# A nanobody against a HigA family antidote protein

The target is a HigA family addiction module antidote protein from Alphaproteobacteria.

Target sequence: MAREPTHPGELMREILEEHVDVSISEAARRMNVSRPALYAVLNGTGAVTPEMALRFARLVKGEPDLYVQMQARRDLWLAEQRLKHQLDKIEPAV

Starting nanobody, numbered sequentially along the chain rather than by an antibody scheme: QVQLVETGGGLVQPGGSLRLSCTASGFDLGDSAMTWYRQAPGKQRELVAVIEGSDDFRNYTDSVRGRFTISRDNTKNMVYLQMNSLKPEDTAVYYCNVLKGKSWGQGTQVTVSS

Here is the predicted structure of the unmutated complex.
Amino acid sequence: MAREPTHPGELMREILEEHVDVSISEAARRMNVSRPALYAVLNGTGAVTPEMALRFARLVKGEPDLYVQMQARRDLWLAEQRLKHQLDKIEPAV
Amino acid sequence: QVQLVETGGGLVQPGGSLRLSCTASGFDLGDSAMTWYRQAPGKQRELVAVIEGSDDFRNYTDSVRGRFTISRDNTKNMVYLQMNSLKPEDTAVYYCNVLKGKSWGQGTQVTVSS
Repeated sequence: MAREPTHPGELMREILEEHVDVSISEAARRMNVSRPALYAVLNGTGAVTPEMALRFARLVKGEPDLYVQMQARRDLWLAEQRLKHQLDKIEPAV
Repeated sequence: QVQLVETGGGLVQPGGSLRLSCTASGFDLGDSAMTWYRQAPGKQRELVAVIEGSDDFRNYTDSVRGRFTISRDNTKNMVYLQMNSLKPEDTAVYYCNVLKGKSWGQGTQVTVSS
């Protein structure tokens, strides 16, 4: 059984620690986002929105699509777990 | 002690291919997400690719998408980076790591020049 996909915030946190020598607080300031919003993403408790991905990618000169795609995979997996019994009731058309 | 050893680098002409290998010791890859980074002289280390541990989902930075393929073999405790259609801009030292790992290897030099 597949496990929960990695939260993209784990990768974003690694990039900050290895690529950019600024604190999380300074990163939030430069990205013009609240500290709680950024901490939530980096700690894996908040979702990475397209806006957050764009702001982060701008800060680190990275690509936002990577974070967006990782978040989408995780969202799909979590939804599948939540909806399992409801999906079992849908008869395939093919 | 967690250790990562990168191999497979070398000198290659533009358009050529290389396959990098990453051997992990001191832990099992298991379900860990694994990454490749690279660092060109005078530049910051940049992400190249990531592979999920749970289902081998792969993602890449735009500059290598379509040209590089990350893969893993948990039975050998190894991660690979197949690099095709190499360009001079790919010249760098390449490093692998477990996501959020604190121990970095020496890396392997890839040089793409005519």

All structures and changes in binding described here are computed predictions, not measurements.

## CDR2 and CDR3 against the target's helices

Step 1. Carrying F57W+G101N, the binder is predicted to bind better than the starting design. In CDR2, F57 rests against target R73 alone, whereas the larger tryptophan also covers Q69 and M70. Position 101 in CDR3 only grazes target E14 before and after. The broader ring is the likelier source of the gain, though the mutations are not separated. This variant becomes the current lead.

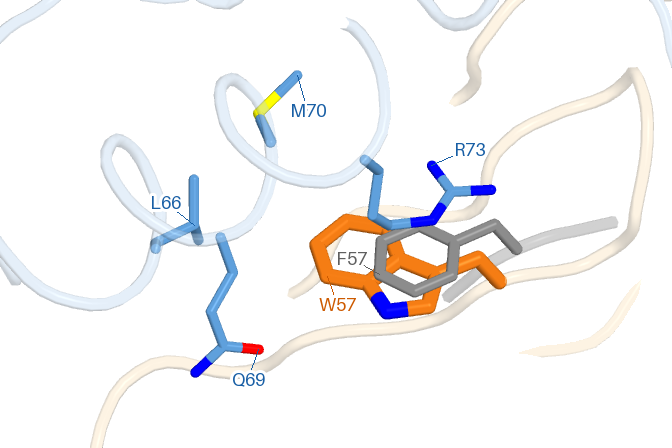
F57W beside target L66, Q69, M70 and R73, with the old side chain in gray, the new one in orange and target residues in blue. Dashes in these pictures mark polar contacts in a single prediction; the discussion ignores those that don't recur across predictions.

Step 2. Engineered into the current lead, L99R greatly loosens predicted binding. L99 in CDR3 lies against target E10, L11 and E14. Arginine reaches T6 and forms a salt bridge with E10, but it leaves L11 and E14, and binder K100 loses its own bridge to E10. The new ion pair thus seems only to replace an old one, at the cost of a snug nonpolar fit.

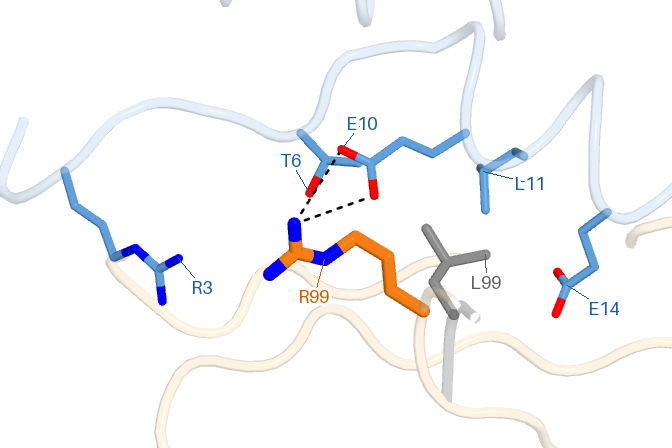
L99R with target R3, T6, E10, L11 and E14.

## CDR1 and its neighbours around target L11

Step 3. It seems from the model that the A33L variant binds more strongly than the current lead. Alanine in CDR1 hardly reaches target T6, while leucine extends to L11. Burying one hydrophobic side chain against another plausibly outweighs the packing lost at binder Y37, L47 and E52. A33L is carried forward.

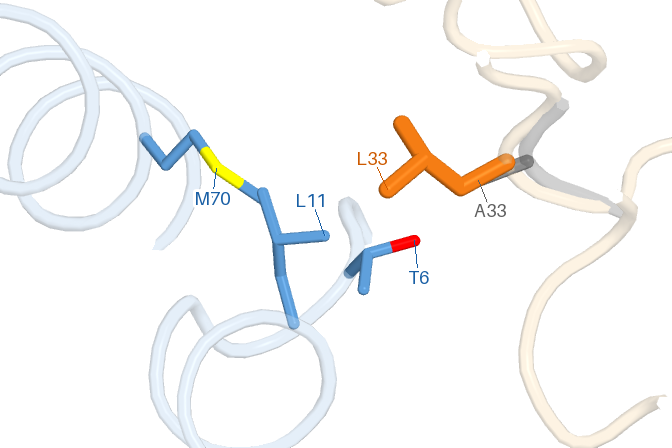
A33L with target T6, L11 and M70.

Step 4. Benchmarked against the current lead, D31Y+T35H+E52N+K100D ranks far lower for predicted binding. The model cannot place this variant reliably, so only the old contacts can be read. Binder D31 pairs with target R3, E52 hydrogen-bonds to T6, K100 pairs with E10, and T35 skims L11 and E14. Removing ion pairs and bringing an aspartate near acidic E10 could both hurt, but no single mutation can be blamed.

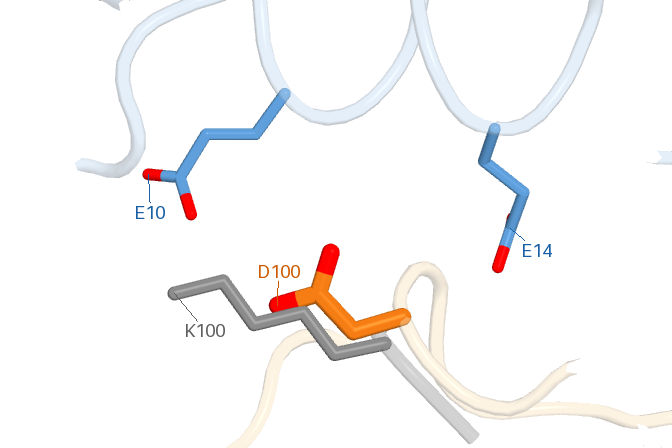
K100D near target E10 and E14, with the variant laid onto the earlier design's pose.

Step 5. With D55F+N59D in CDR2, the binder is expected to bind worse than the current lead. Phenylalanine trades the salt bridge between D55 and target R73 for contact with P5, R73 and W77. Aspartate at 59 stays against target L66 but loses the hydrogen bond to Q69. Although binder E52 gains a bridge to R3, the added aromatic surface apparently does not repay the losses, which include L33's contact with target L11.

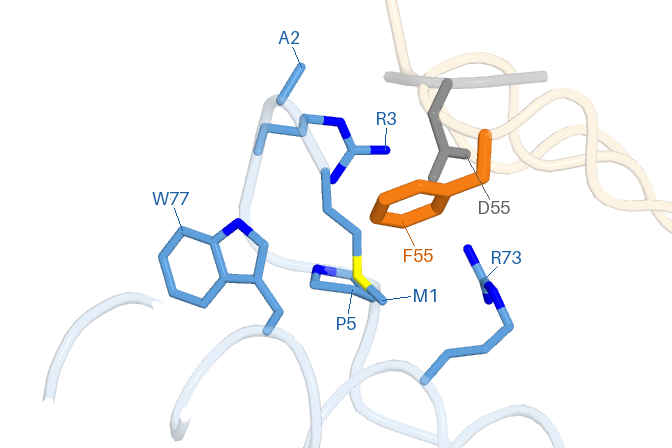
D55F with target M1, A2, R3, P5, R73 and W77.

Step 6. Introducing L33H+K102F into the current lead weakens computed binding. The more polar histidine only brushes its surroundings, including target L11, where leucine sits firmly. In CDR3, phenylalanine gives up the salt bridge from K102 to target E17 and makes little contact with the nearby glutamates. Either loss could explain the result.

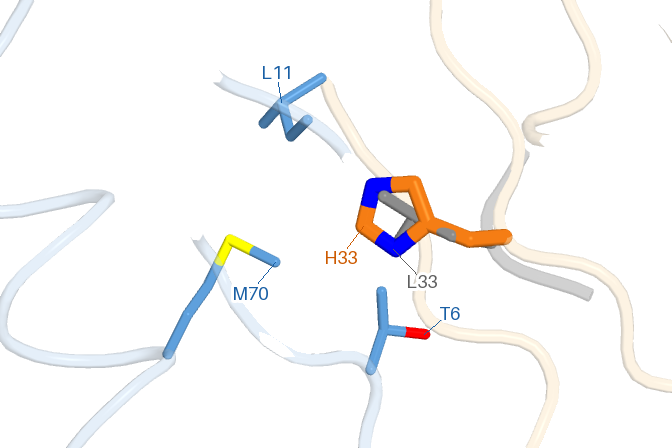
L33H with target T6, L11 and M70.

Step 7. The D31E+T35S+L99Y+K102R variant appears, in the model, to bind far less strongly than the current lead. E31 and R102 retain the salt bridges to target R3 and E17, and S35 loses only marginal contacts. Tyrosine at 99 hydrogen-bonds to target E10 but leaves E14, and binder K100 again loses its bridge to E10. The resemblance to step 2 makes position 99 the main suspect, without isolating it.

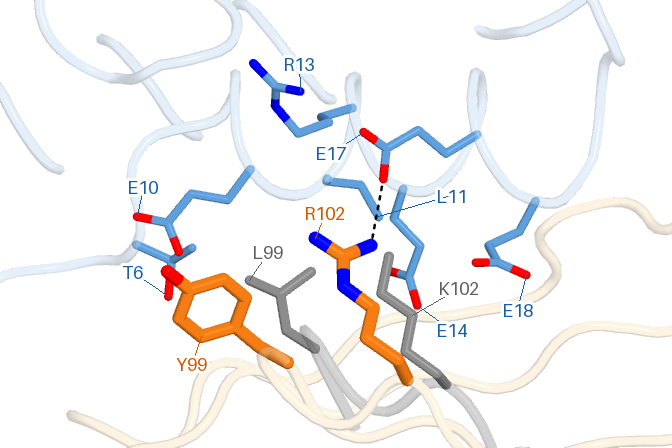
L99Y and K102R with target T6, E10, L11, R13, E14, E17 and E18.

Step 8. Set against the current lead, T35V+V98D ranks about equally for predicted binding. Position 35 in CDR1 and position 98 in CDR3 have at most glancing contact with the target, before or after. Framework L47 gains contact with target L11 and L66, while binder K100 loses its bridge to E10, and these shifts may cancel. Neither mutation is kept.

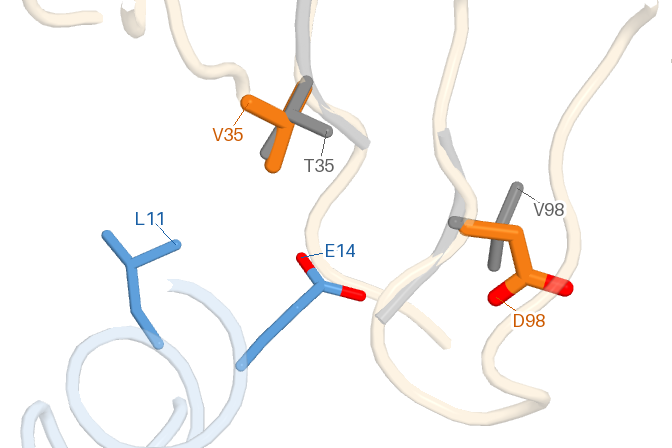
T35V and V98D with target L11 and E14.

## The target's N-terminal loop and the surface around R73

Step 9. Carrying D31G, the binder is predicted to bind much like the current lead. Glycine removes both the packing and the salt bridge with target R3, leaving only a faint contact. An ion pair on a terminal loop may be worth little because water solvates the separated charges well. The current lead stays as it is.

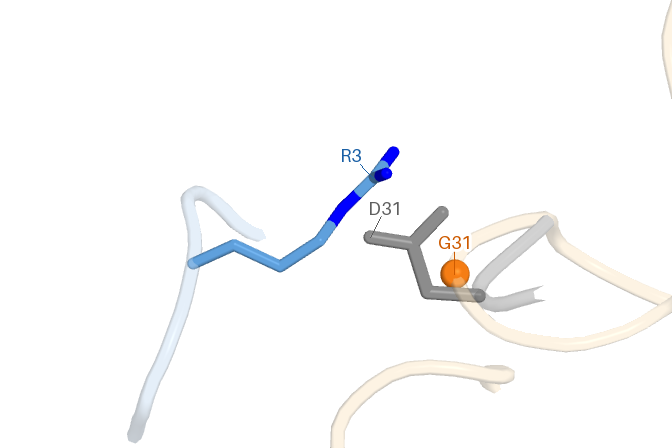
D31G beside target R3.

Step 10. Built into the current lead, S54G+W57E+N59I+K100H loosens modelled binding. W57 now spans target L66, Q69, M70 and R73, but glutamate keeps only R73. Isoleucine at 59 covers some of the vacated surface while sacrificing the hydrogen bond to Q69. G54 draws away from target R3, and H100 replaces the salt bridge to E10 with hydrogen bonds to E10 and E14. Losing the large ring is one plausible cause among several.

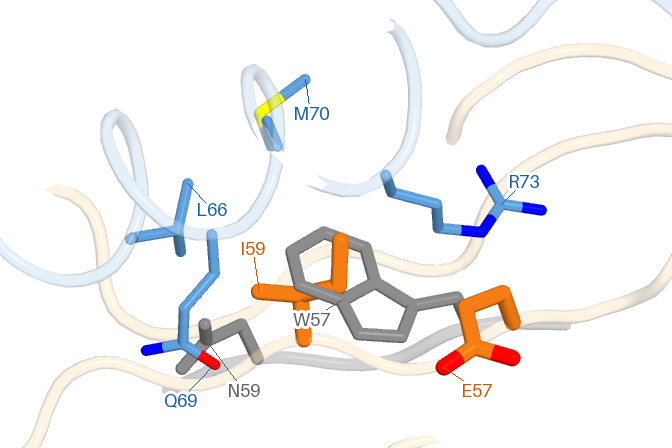
N59I and W57E with target L66, Q69, M70 and R73.

Step 11. The prediction suggests that the W57Q variant binds far less strongly than the current lead. Glutamine keeps target R73 but abandons L66, Q69 and M70, and binder L33 also loses contact with target L11. This single mutation shows how much rests on position 57. A slim polar side chain presumably cannot bury the surface that a flat indole ring does.

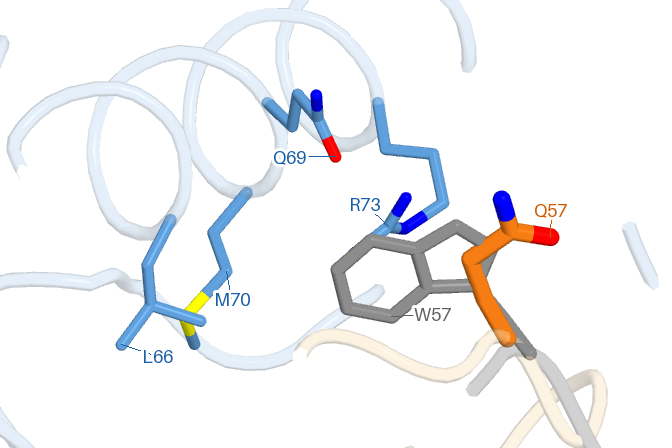
W57Q with target L66, Q69, M70 and R73.

Step 12. Compared with the current lead, D31G+L33F+S54E+K100G ranks higher for predicted binding. Phenylalanine at 33 keeps target L11 and adds T6 and M70. G31 and E54 have only slight contact with target R3, which now forms a salt bridge with binder E52. G100 swaps the bridge to target E10 for a backbone hydrogen bond to E14. Framework Y37 and L47 gain contact with target I15 and L11, though binder N97 loses a hydrogen bond to E14.

Because D31G alone is neutral and F33 covers more surface, the ring is an attractive explanation, but the credit belongs to the set. All four mutations enter the current lead.

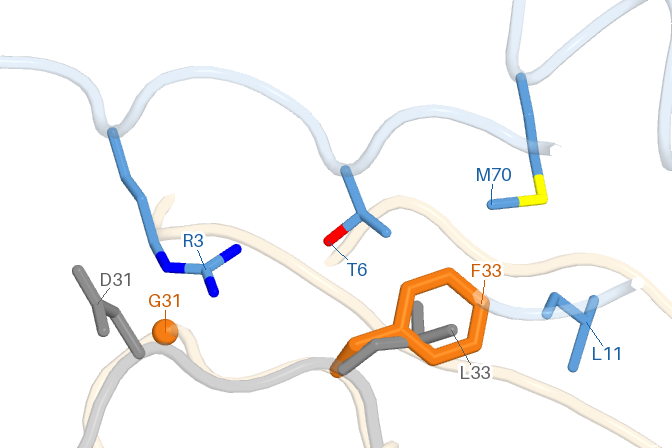
L33F and D31G with target R3, T6, L11 and M70.

Step 13. With E52Y, the binder is expected to bind worse than the current lead. E52 in CDR2 bridges target R3 and R73, lies against P5 and T6, and hydrogen-bonds to both the side chain and backbone of T6. Tyrosine retains only the contact with P5. A site flanked by arginines and hydrogen-bond donors appears to suit a carboxylate better than a neutral ring.

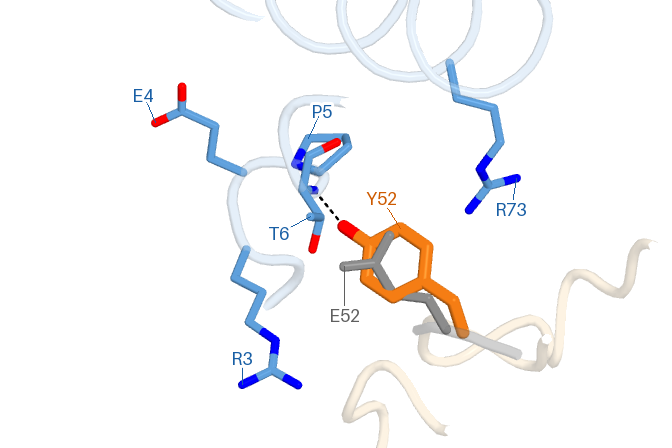
E52Y with target R3, E4, P5, T6 and R73.

## The T6, L11 and M70 patch and its surroundings

Step 14. Engineered into the current lead, G31S+F33Y+E52A+E54Q reduces predicted binding. Tyrosine at 33 gains a hydrogen bond to target R73 but leaves L11, and alanine erases the polar network of E52. S31 and Q54 both engage target R3, the latter through a hydrogen bond to its backbone. These additions seem not to compensate, and step 13 makes the loss of E52 a likely contributor.

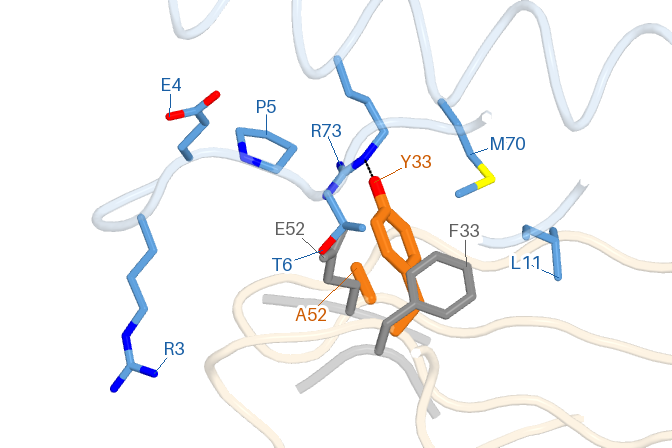
F33Y and E52A with target R3, E4, P5, T6, L11, M70 and R73.

Step 15. It seems from the computation that F33M+E54R+D55E+N59L binds less strongly than the current lead. Methionine at 33 keeps target M70 but loses T6 and L11. R54 finds no lasting partner, while E55 preserves the salt bridge to target R73. Leucine at 59 lies against target L66 and Q69 but cannot form the asparagine's hydrogen bond. Thinner packing and that missing bond may both matter.

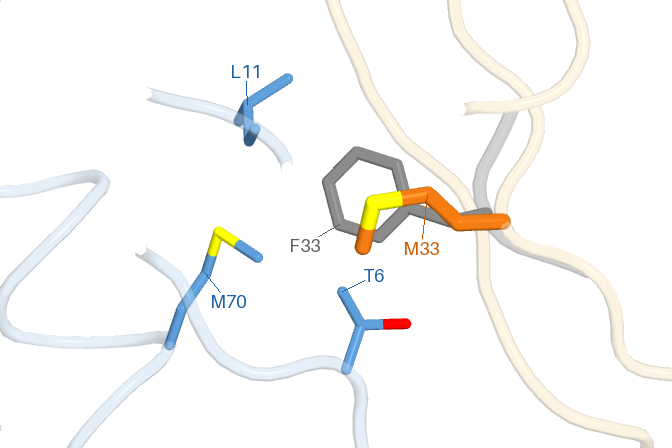
F33M with target T6, L11 and M70.

Step 16. Benchmarked against the current lead, F33G+D55W ranks far lower for predicted binding. Glycine vacates the patch formed by target T6, L11 and M70. Tryptophan at 55 forfeits the salt bridge to R73 and makes no stable contact in return. Binder L99 and G100 also lose their hold on target E14, so the damage seems to spread beyond the mutated sites.

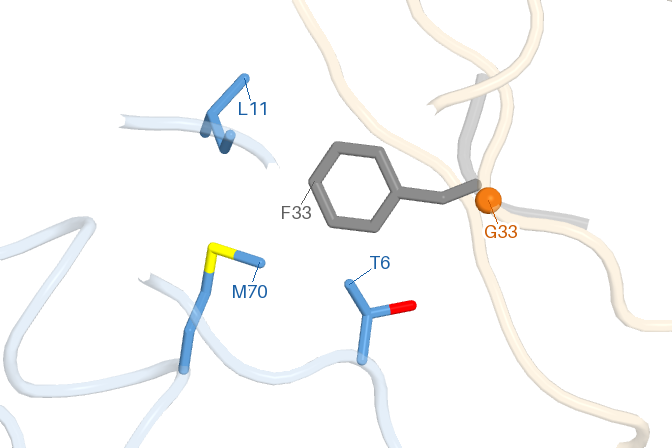
F33G with target T6, L11 and M70.

Step 17. Carrying N59K+L99F, the binder is predicted to bind far worse than the current lead. Lysine stays against target L66 and Q69 without the hydrogen bond. Phenylalanine keeps all of leucine's partners and adds target T6, yet binder L47 loses L11 and G100 loses its backbone bond to E14. The ring may crowd its neighbours, although the contacts do not clearly explain so large a drop.

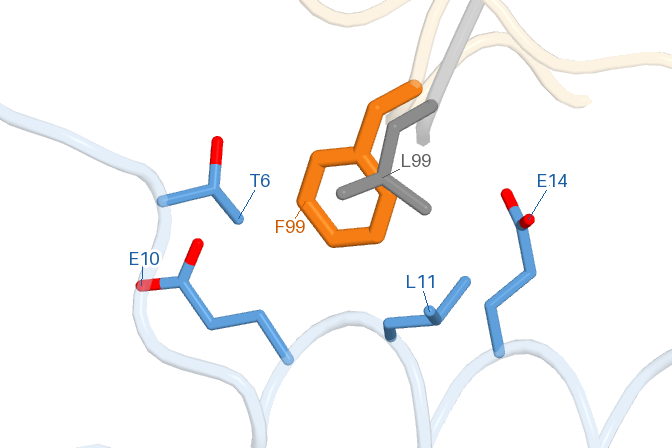
L99F with target T6, E10, L11 and E14.

## What the target wants from a binder

The best design overall comes from step 12 and carries D31G+A33F+S54E+F57W+K100G+G101N relative to the start. It is predicted to bind far better than the starting nanobody, and its interface is modelled with confidence.

Final sequence: QVQLVETGGGLVQPGGSLRLSCTASGFDLGGSFMTWYRQAPGKQRELVAVIEGEDDWRNYTDSVRGRFTISRDNTKNMVYLQMNSLKPEDTAVYYCNVLGNKSWGQGTQVTVSS

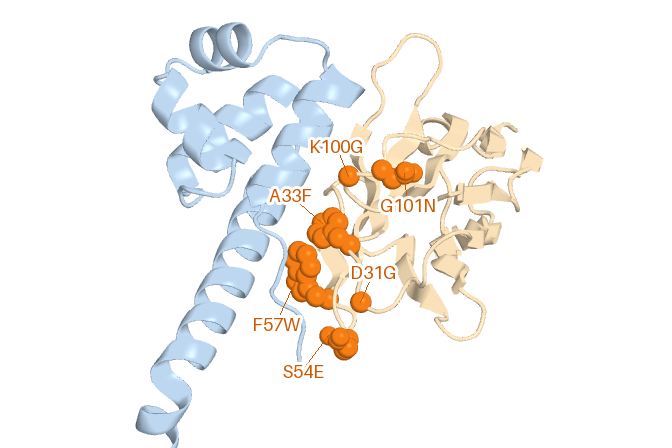
The whole final complex, with the target in pale blue, the binder in pale orange and side chains that differ from the start as orange spheres.

The predictions favor a nonpolar core on the binder: tryptophan at 57 across target Q69, M70 and R73, a large hydrophobic residue such as phenylalanine at 33 against T6, L11 and M70, and leucine at 99 against E10, L11 and E14. Framework Y37, R45, L47 and W104 extend the interface over target L11 to H19, though they are never varied.

Around that core, the predictions favor matched polar partners. These are glutamate at 52 for target R3, T6 and R73, an acid at 55 for R73, asparagine at 59 for Q69, and probably a basic residue at 102 for E17 and E18. The evidence for 55, 59 and 102 comes only from combined mutations. Binder positions 31 and 100 can do without their salt bridges.

The changes to avoid are slim polar residues at 57, glycine or histidine at 33, loss of the carboxylate at 52, and arginine or aromatic rings at 99, each of which appears only in variants with weaker predicted binding.